Single edits to a minibinder against a four helix bundle protein

The target was a four helix bundle protein with the sequence: MIKTVKDLIVYTLTYTLAMEIFEITKKFPKEEKYSLTDQIRRSSRSANINIREGNAKRKYENVFIRHLVDSIGSSEETRGWLEFAKDCKYITNDEFTSLDNRYEEVGAMLNSLINKWHTFTPLISKVKPLTSNV

The starting minibinder, 70 residues long, had the sequence: SSPEEDALYDLLVKRMKEALDKYGDNPELRAIFQEAENFILKAGKGPSDEVIAMIKDLLKKIEEFEKSMQ

The two are predicted to dock like this:
């Protein structure tokens, strides 16, 4: 049973990724503090927070799906920043590949969730909830 | 997702709709719908076999519910 947003696999994965981005960006040059470092920390955190916000509103199908789409956008933005970080030599090719593959997985998970949720929600609206735990 | 996983998910949705249409809002059926919601919210990746097994388990629960209503 889903008790909290932390029970969602994609939430946990994006949280872990955002924390890894926070740690890995500590070694970025100081001149990036208000540019690449700021931007990648923002986008990686936004990918996660959109899932949290959407989950809290998931009884509103269009609102939930919109937040999941925004999380996909923020995940793709983070992948873009990772490419710059790699090409600027701030991270190794191995570090890039590991993070990039996991953000690709995030996108696939979010797309799967969006598609299933869209087909499932008409059925939920026809039943009374047994419990409403947030 | 695999073609088999997608076909089983479509079958699950169809069977849930049929059960709801026939038996209406029933506490046992609502429990199965809650499990399906949890599956959708938790399932985002993983080996196709594990996802397929979860869908098949939900389908079995619908079948058992329908038999109990006979």
């Amino acid at each position: 049973m889903i008790k909290t947003v932390k029970d969602l696999i994609v939430y946990t994965l994006t949280y872990t990724l955002a924390m890894e981005i926070f740690e890995i960006t500590k070694k970025f040059p100081k001149e990036e503090k208000y540019s690449l470092t700021d931007q990648i920390r923002r986008s990686s955190r936004s990918a996660n927070i959109n899932i949290r916000e959407g989950n809290a509103k998931r009884k509103y199908e269009n609102v939930f799906i919109r937040h999941l789409v925004d999380s996909i956008g923020s995940s793709e933005e983070t992948r873009g920043w990772l490419e710059f970080a790699k090409d600027c030599k701030y991270i190794t090719n191995d570090e890039f590949t590991s993070l990039d593959n996991r953000y690709e997985e995030v996108g696939a998970m979010l797309n799967s969730l969006i598609n299933k949720w869209h087909t499932f929600t008409p059925l939920i609206s026809k039943v009374k909830p047994l419990t409403s735990n947030v | 997702s695999s073609p088999e996983e997608d076909a089983l998910y479509d079958l699950l949705v169809k069977r849930m709709k049929e059960a709801l249409d026939k038996y209406g809002d029933n506490p046992e059926l609502r429990a199965i719908f809650q499990e399906a919601e949890n599956f959708i919210l938790k399932a985002g990746k993983g080996p196709s076999d594990e996802v397929i097994a979860m869908i098949k388990d939900l389908l079995k629960k619908i079948e058992e519910f329908e038999k109990s209503m006979q």

All structures and changes in binding described here were predicted by computation, and none was measured.

1. Variant Q34M had a predicted target affinity similar to that of the baseline, meaning the best design so far and here the starting one. Q34, in helix 2 of the binder, only grazed target M1, and the methionine that replaced it found no stable partner on the target. A side chain so marginal to the interface probably had little to gain from becoming hydrophobic. The edit was not retained.

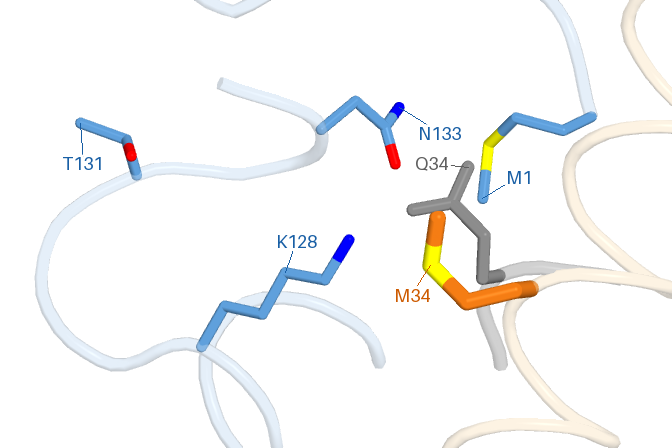
Q34M, with the old side chain in gray, the new one in orange, and target residues M1, K128, T131 and N133 in blue. These views use one predicted model apiece and draw its polar contacts as dashes; the text goes by what most predictions agree on, which may be fewer bonds.

2. In models of the complex, the I40F variant bound less favorably than the baseline. I40, in binder helix 2, had rested against target K116 and F120. The variant could not be placed on the target with confidence, so the contacts of the phenylalanine were unknown. Since both side chains are hydrophobic, one plausible reading was that the larger, rigid ring did not fit the space available. Isoleucine was kept.

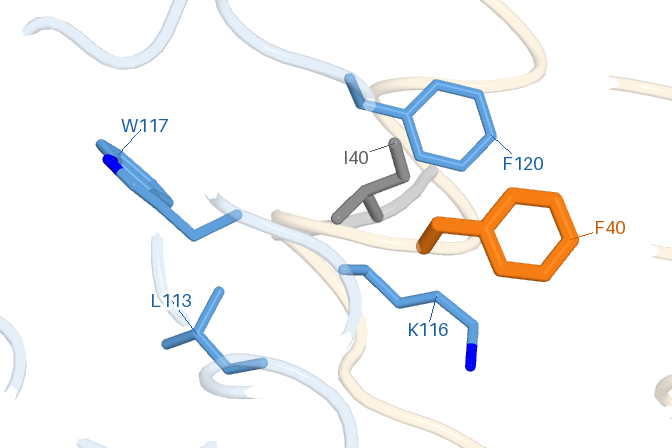
I40F, shown with target residues L113, K116, W117 and F120.

3. With Y9T, the binder was expected to bind less tightly than the baseline. Y9, in binder helix 1, had lain against target K116 and formed hydrogen bonds with the backbone of that residue and with target T119. Threonine also carries a hydroxyl, but on a much shorter side chain that presumably could neither reach as far nor replace the surface of the ring. No reliable pose was obtained to confirm this, and the edit was discarded.

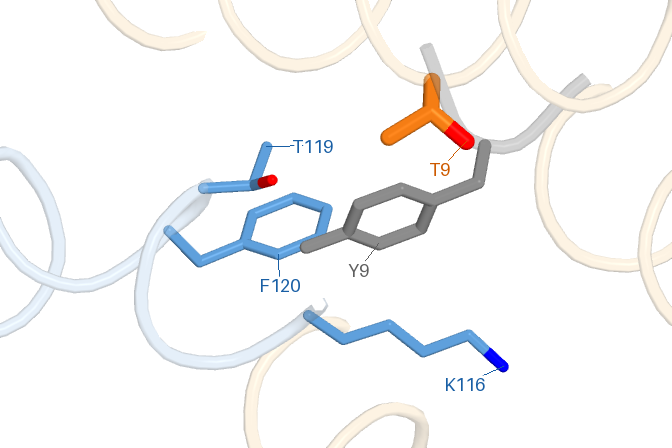
Y9T, shown with target residues K116, T119 and F120.

4. Introduced into the baseline, K45T produced a predicted gain in binding to the target. K45, in the loop after binder helix 2, had touched target E105 and M109 and formed a salt bridge with E105. Threonine gave up the glutamate, kept M109 and added target L113. Exposed salt bridges often contribute little, because both charges are already well solvated by water, and a compact side chain against these hydrophobic residues may have been worth more. K45T was carried forward into the new baseline.

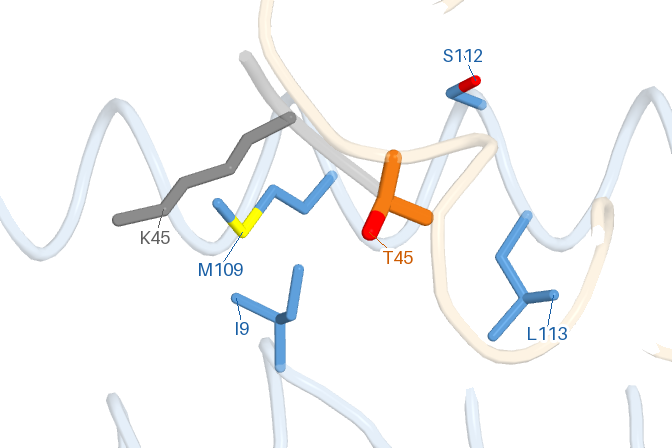
K45T, with the old binder laid onto the new pose beside target residues I9, M109, S112 and L113.

5. Variant I40R had a far lower computed affinity for the target than the baseline. In that baseline, binder I40 sat among target K116, W117 and F120, whereas the arginine variant yielded no dependable arrangement of the complex. A long, positively charged side chain would probably be costly to bury there, particularly beside a lysine. As with I40F, excess size may also have contributed. The edit was rejected.

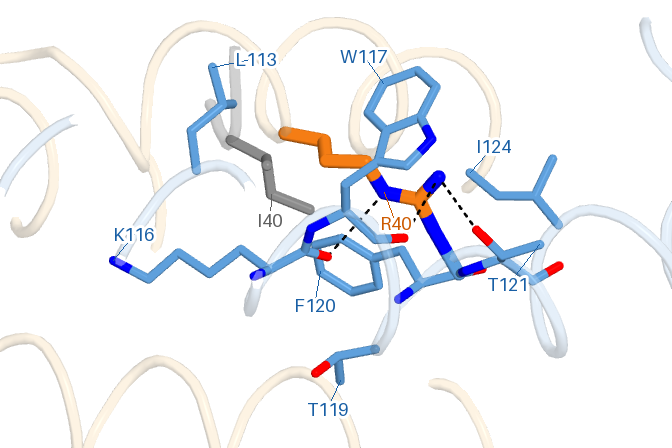
I40R, shown with target residues including L113, K116, W117 and F120.

6. In the modelled complex, the K17S variant bound more favorably than the baseline. K17, in binder helix 1, had contacted target L123 but held its positive charge close to that of target K126. Serine formed a hydrogen bond with K126 instead, and binder D21 now lay against the same lysine and made a salt bridge with it. Binder M16 meanwhile shifted from target F120 to L123. The likely explanation was that removing a repulsive charge allowed K126 to settle against polar and acidic partners. K17S joined K45T in the baseline.

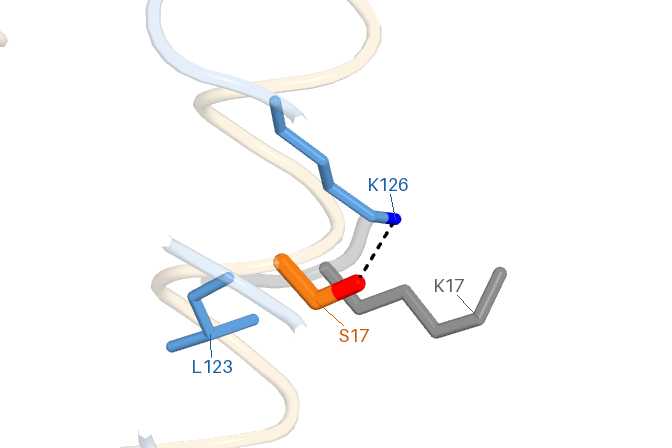
K17S, shown with target residues L123 and K126.

7. With K42Y, the binder was expected to bind more tightly than the baseline. K42, late in binder helix 2, had touched target I2 and shared a backbone hydrogen bond with target I9. Tyrosine lay instead against target K3, D7 and L8, while binder N38 lost its contact with target M1 and its hydrogen bond to the I2 backbone, and binder L41 parted from I2. The broad aromatic side chain apparently suited this N-terminal stretch of the target well enough to outweigh those losses. The baseline became K45T+K17S+K42Y.

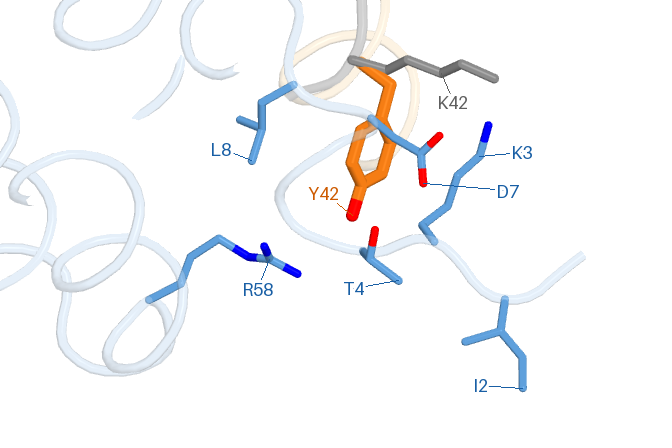
K42Y, shown with target residues I2, K3, T4, D7, L8 and R58.

8. Placed in the baseline, R30Q produced essentially no change in predicted binding. R30, in binder helix 2, had extended along target V127, P129 and L130 and made a hydrogen bond to the backbone of target K128. Glutamine touched only V127 and bonded to its backbone instead, and binder V13 lost contact with target L123. The result suggested that neither the charge of arginine nor its full reach was essential. The edit was not adopted.

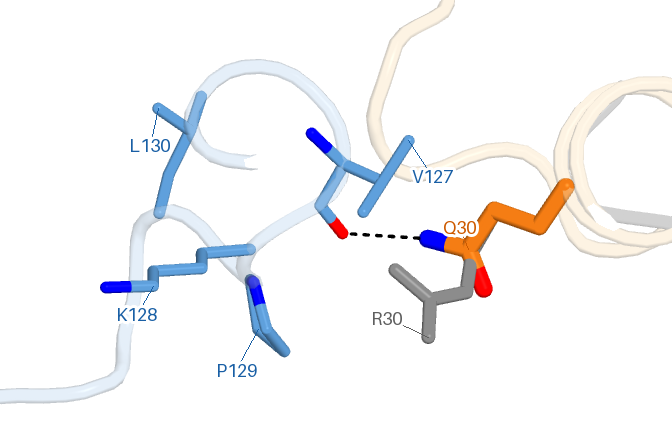
R30Q, shown with target residues V127, K128, P129 and L130.

9. Variant E37V showed a lower predicted target affinity than the baseline. E37, in binder helix 2, had lain against target W117 and F120, and valine did the same. Elsewhere, binder Y42 gained a hydrogen bond to target R58 and binder V13 lost its contact with target L123. These contacts did not readily explain the result, although valine, which branches close to the backbone, is generally less suited to a helix than glutamate. E37 was kept.

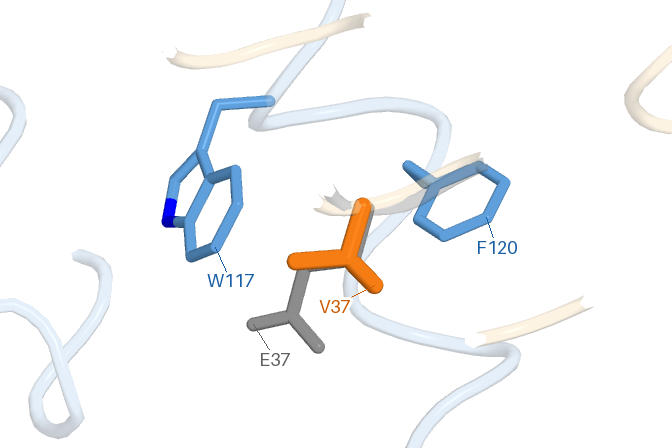
E37V, shown with target residues W117 and F120.

10. When modelled with the target, the R30W variant bound about as favorably as the baseline. Tryptophan retained the contact with target V127 but lost those with P129 and L130, along with the hydrogen bond to the K128 backbone. Binder L41 gained a contact with target L8. The large ring thus found no additional partner on the target loop, in keeping with a position that tolerated quite different chemistries. The baseline was unchanged.

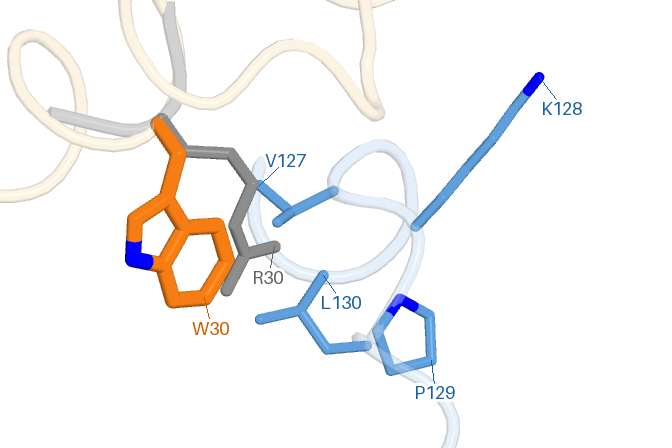
R30W, shown with target residues V127, K128, P129 and L130.

11. With E37D, the binder was expected to bind far less tightly than the baseline. Aspartate has the same charge as glutamate and is one methylene shorter, yet it left target W117 and F120 and touched I124 instead. Binder F33 also lost F120, and target K126 lost both its hydrogen bond with binder S17 and its salt bridge with binder D21. New contacts of binder M16, Y42 and A43, with target F120, I2 and K116 respectively, evidently did not compensate. Taken with E37V, this suggested that the length of glutamate, and perhaps its preference for helices, mattered in a way that charge alone could not replace. The edit was discarded.

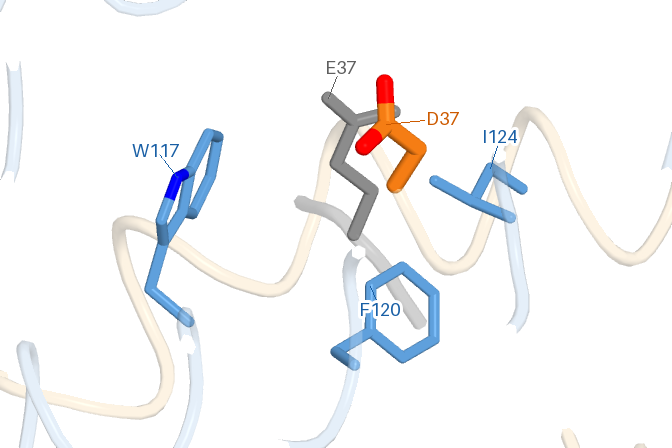
E37D, shown with target residues W117, F120 and I124.

12. Introduced into the baseline, I40V left computed binding about the same. Valine met target K116, W117 and F120, just as isoleucine had. It preserves the branched, aliphatic character of the original with one carbon fewer. Set beside I40F and I40R, this implied that the site could accept a slightly smaller hydrophobic residue more readily than a larger or charged one. Isoleucine remained in place.

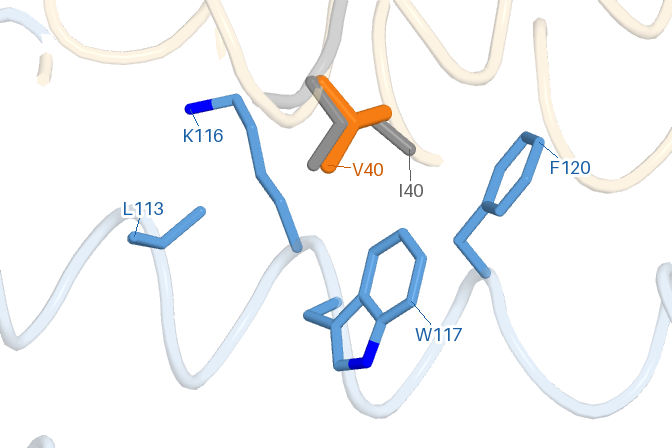
I40V, shown with target residues L113, K116, W117 and F120.

13. Variant R30K was similar to the baseline in predicted affinity. Lysine preserved the positive charge, the contact with target V127 and the hydrogen bond to the backbone of target K128, but did not engage P129 or L130. Every residue tried at binder position 30 touched V127, so that contact may have been sufficient, with the others adding little. The edit was not carried forward.

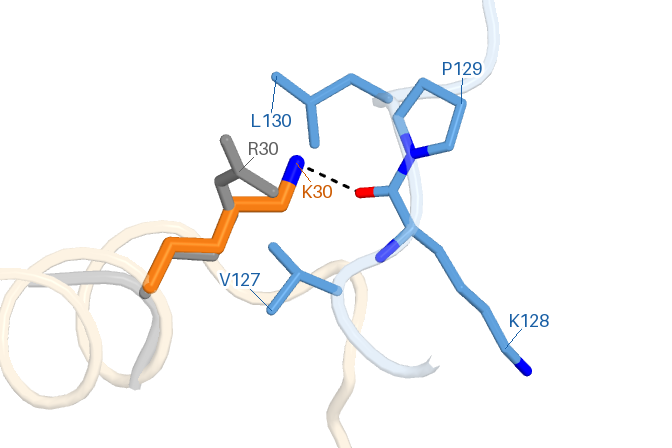
R30K, shown with target residues V127, K128, P129 and L130.

14. In models of the complex, the Y9D variant bound far less favorably than the baseline. Aspartate formed a salt bridge with target K116, but the tyrosine's packing against that residue disappeared, as did its hydrogen bonds to the K116 backbone and to target T119. In binder helix 1, L12 and V13 gained contact with target F120, and V13 also with T119. In binder helix 2, F33 and A36 lost F120, and F33 also lost target I124. A charge pair therefore seemed a poor substitute for the reach and ring of tyrosine, which threonine had also lacked. Y9 was retained.

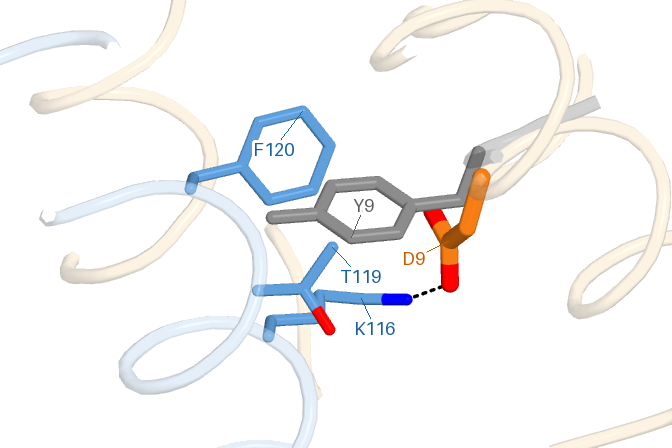
Y9D, shown with target residues K116, T119 and F120.

15. With T45E, the binder was expected to bind about as tightly as the baseline. Glutamate kept this loop position against target M109 and L113, and added packing and a hydrogen bond with target S112 and a salt bridge with target K116. However, binder E5 lost its own salt bridge to K116, and binder V13 and I40 lost contact with target L123 and W117 respectively. The gains and losses may have cancelled, with one acidic partner for K116 simply replacing another. Threonine stayed.

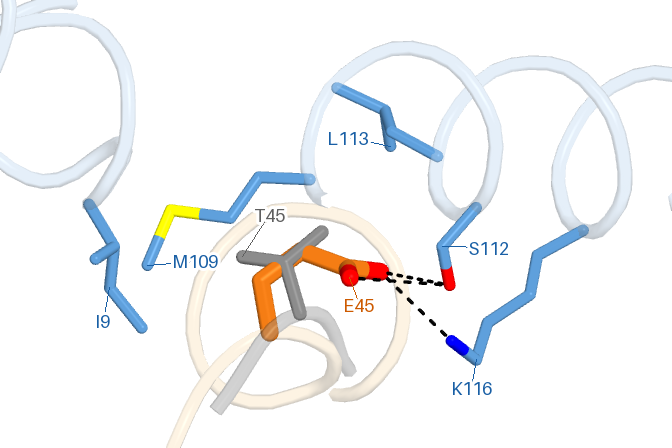
T45E, shown with target residues I9, M109, S112, L113 and K116.

16. Added to the baseline, G24R produced no appreciable change in predicted binding. G24, in the loop between binder helices 1 and 2, had shared a backbone hydrogen bond with target K128. Arginine bonded to the backbone of target K126 instead. The exchange appeared to be roughly even, and the long side chain brought no new packing. The edit was not kept.

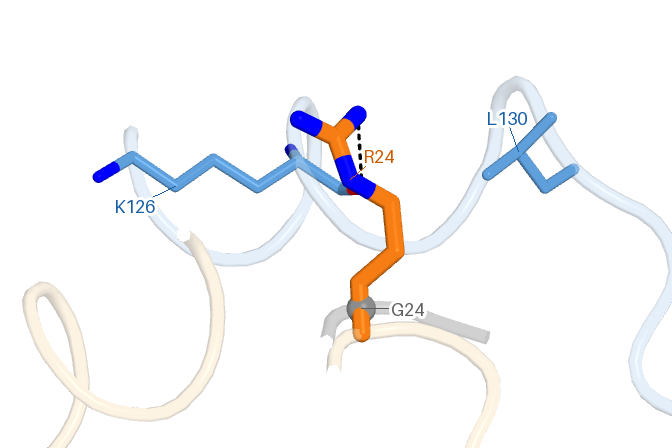
G24R, shown with target residues K126 and L130.

The best design overall was K45T+K17S+K42Y, which was predicted to bind far more favorably than the starting design and had a confidently modelled interface.

Its sequence was: SSPEEDALYDLLVKRMSEALDKYGDNPELRAIFQEAENFILYAGTGPSDEVIAMIKDLLKKIEEFEKSMQ

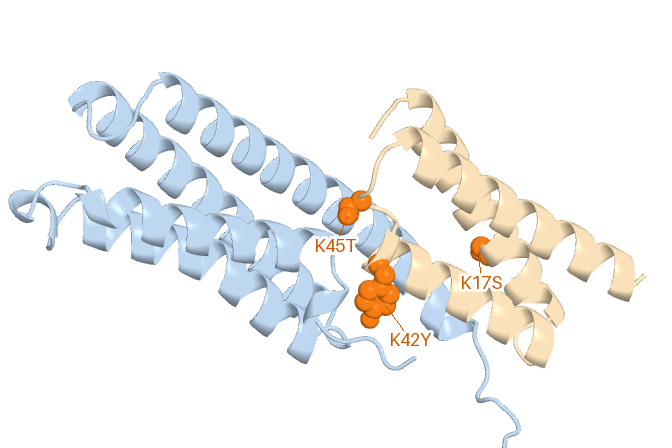
The whole final complex, with the target in pale blue, the binder in pale orange and the side chains that differ from the start as orange spheres.

Taken together, the predictions favored a binder that covered the target surface around K116, W117, F120 and L123 with closely fitting side chains. Binder helix 2 supplied F33, A36, E37, I40 and L41, of which only E37 and I40 were varied. Position 40 called for a compact aliphatic residue, either isoleucine or valine, and position 37 did best with glutamate lying against target W117 and F120. In binder helix 1, position 9 favored tyrosine, probably because it combined packing against target K116 with hydrogen bonds to that residue's backbone and to target T119.

Around this center, each predicted improvement came from replacing a binder lysine. The models favored a small polar residue at position 17 facing target K126, an aromatic one at position 42 against target K3, D7 and L8, and threonine or glutamate at position 45 against target M109 and L113. Binder positions 24, 30 and 34 were largely indifferent to the edits tried. The predictions argued against bulky or positively charged side chains at position 40, shorter ones at positions 9 and 37, and a positive charge beside target K126. They also gave no support to pursuing a salt bridge at the expense of existing packing and hydrogen bonds.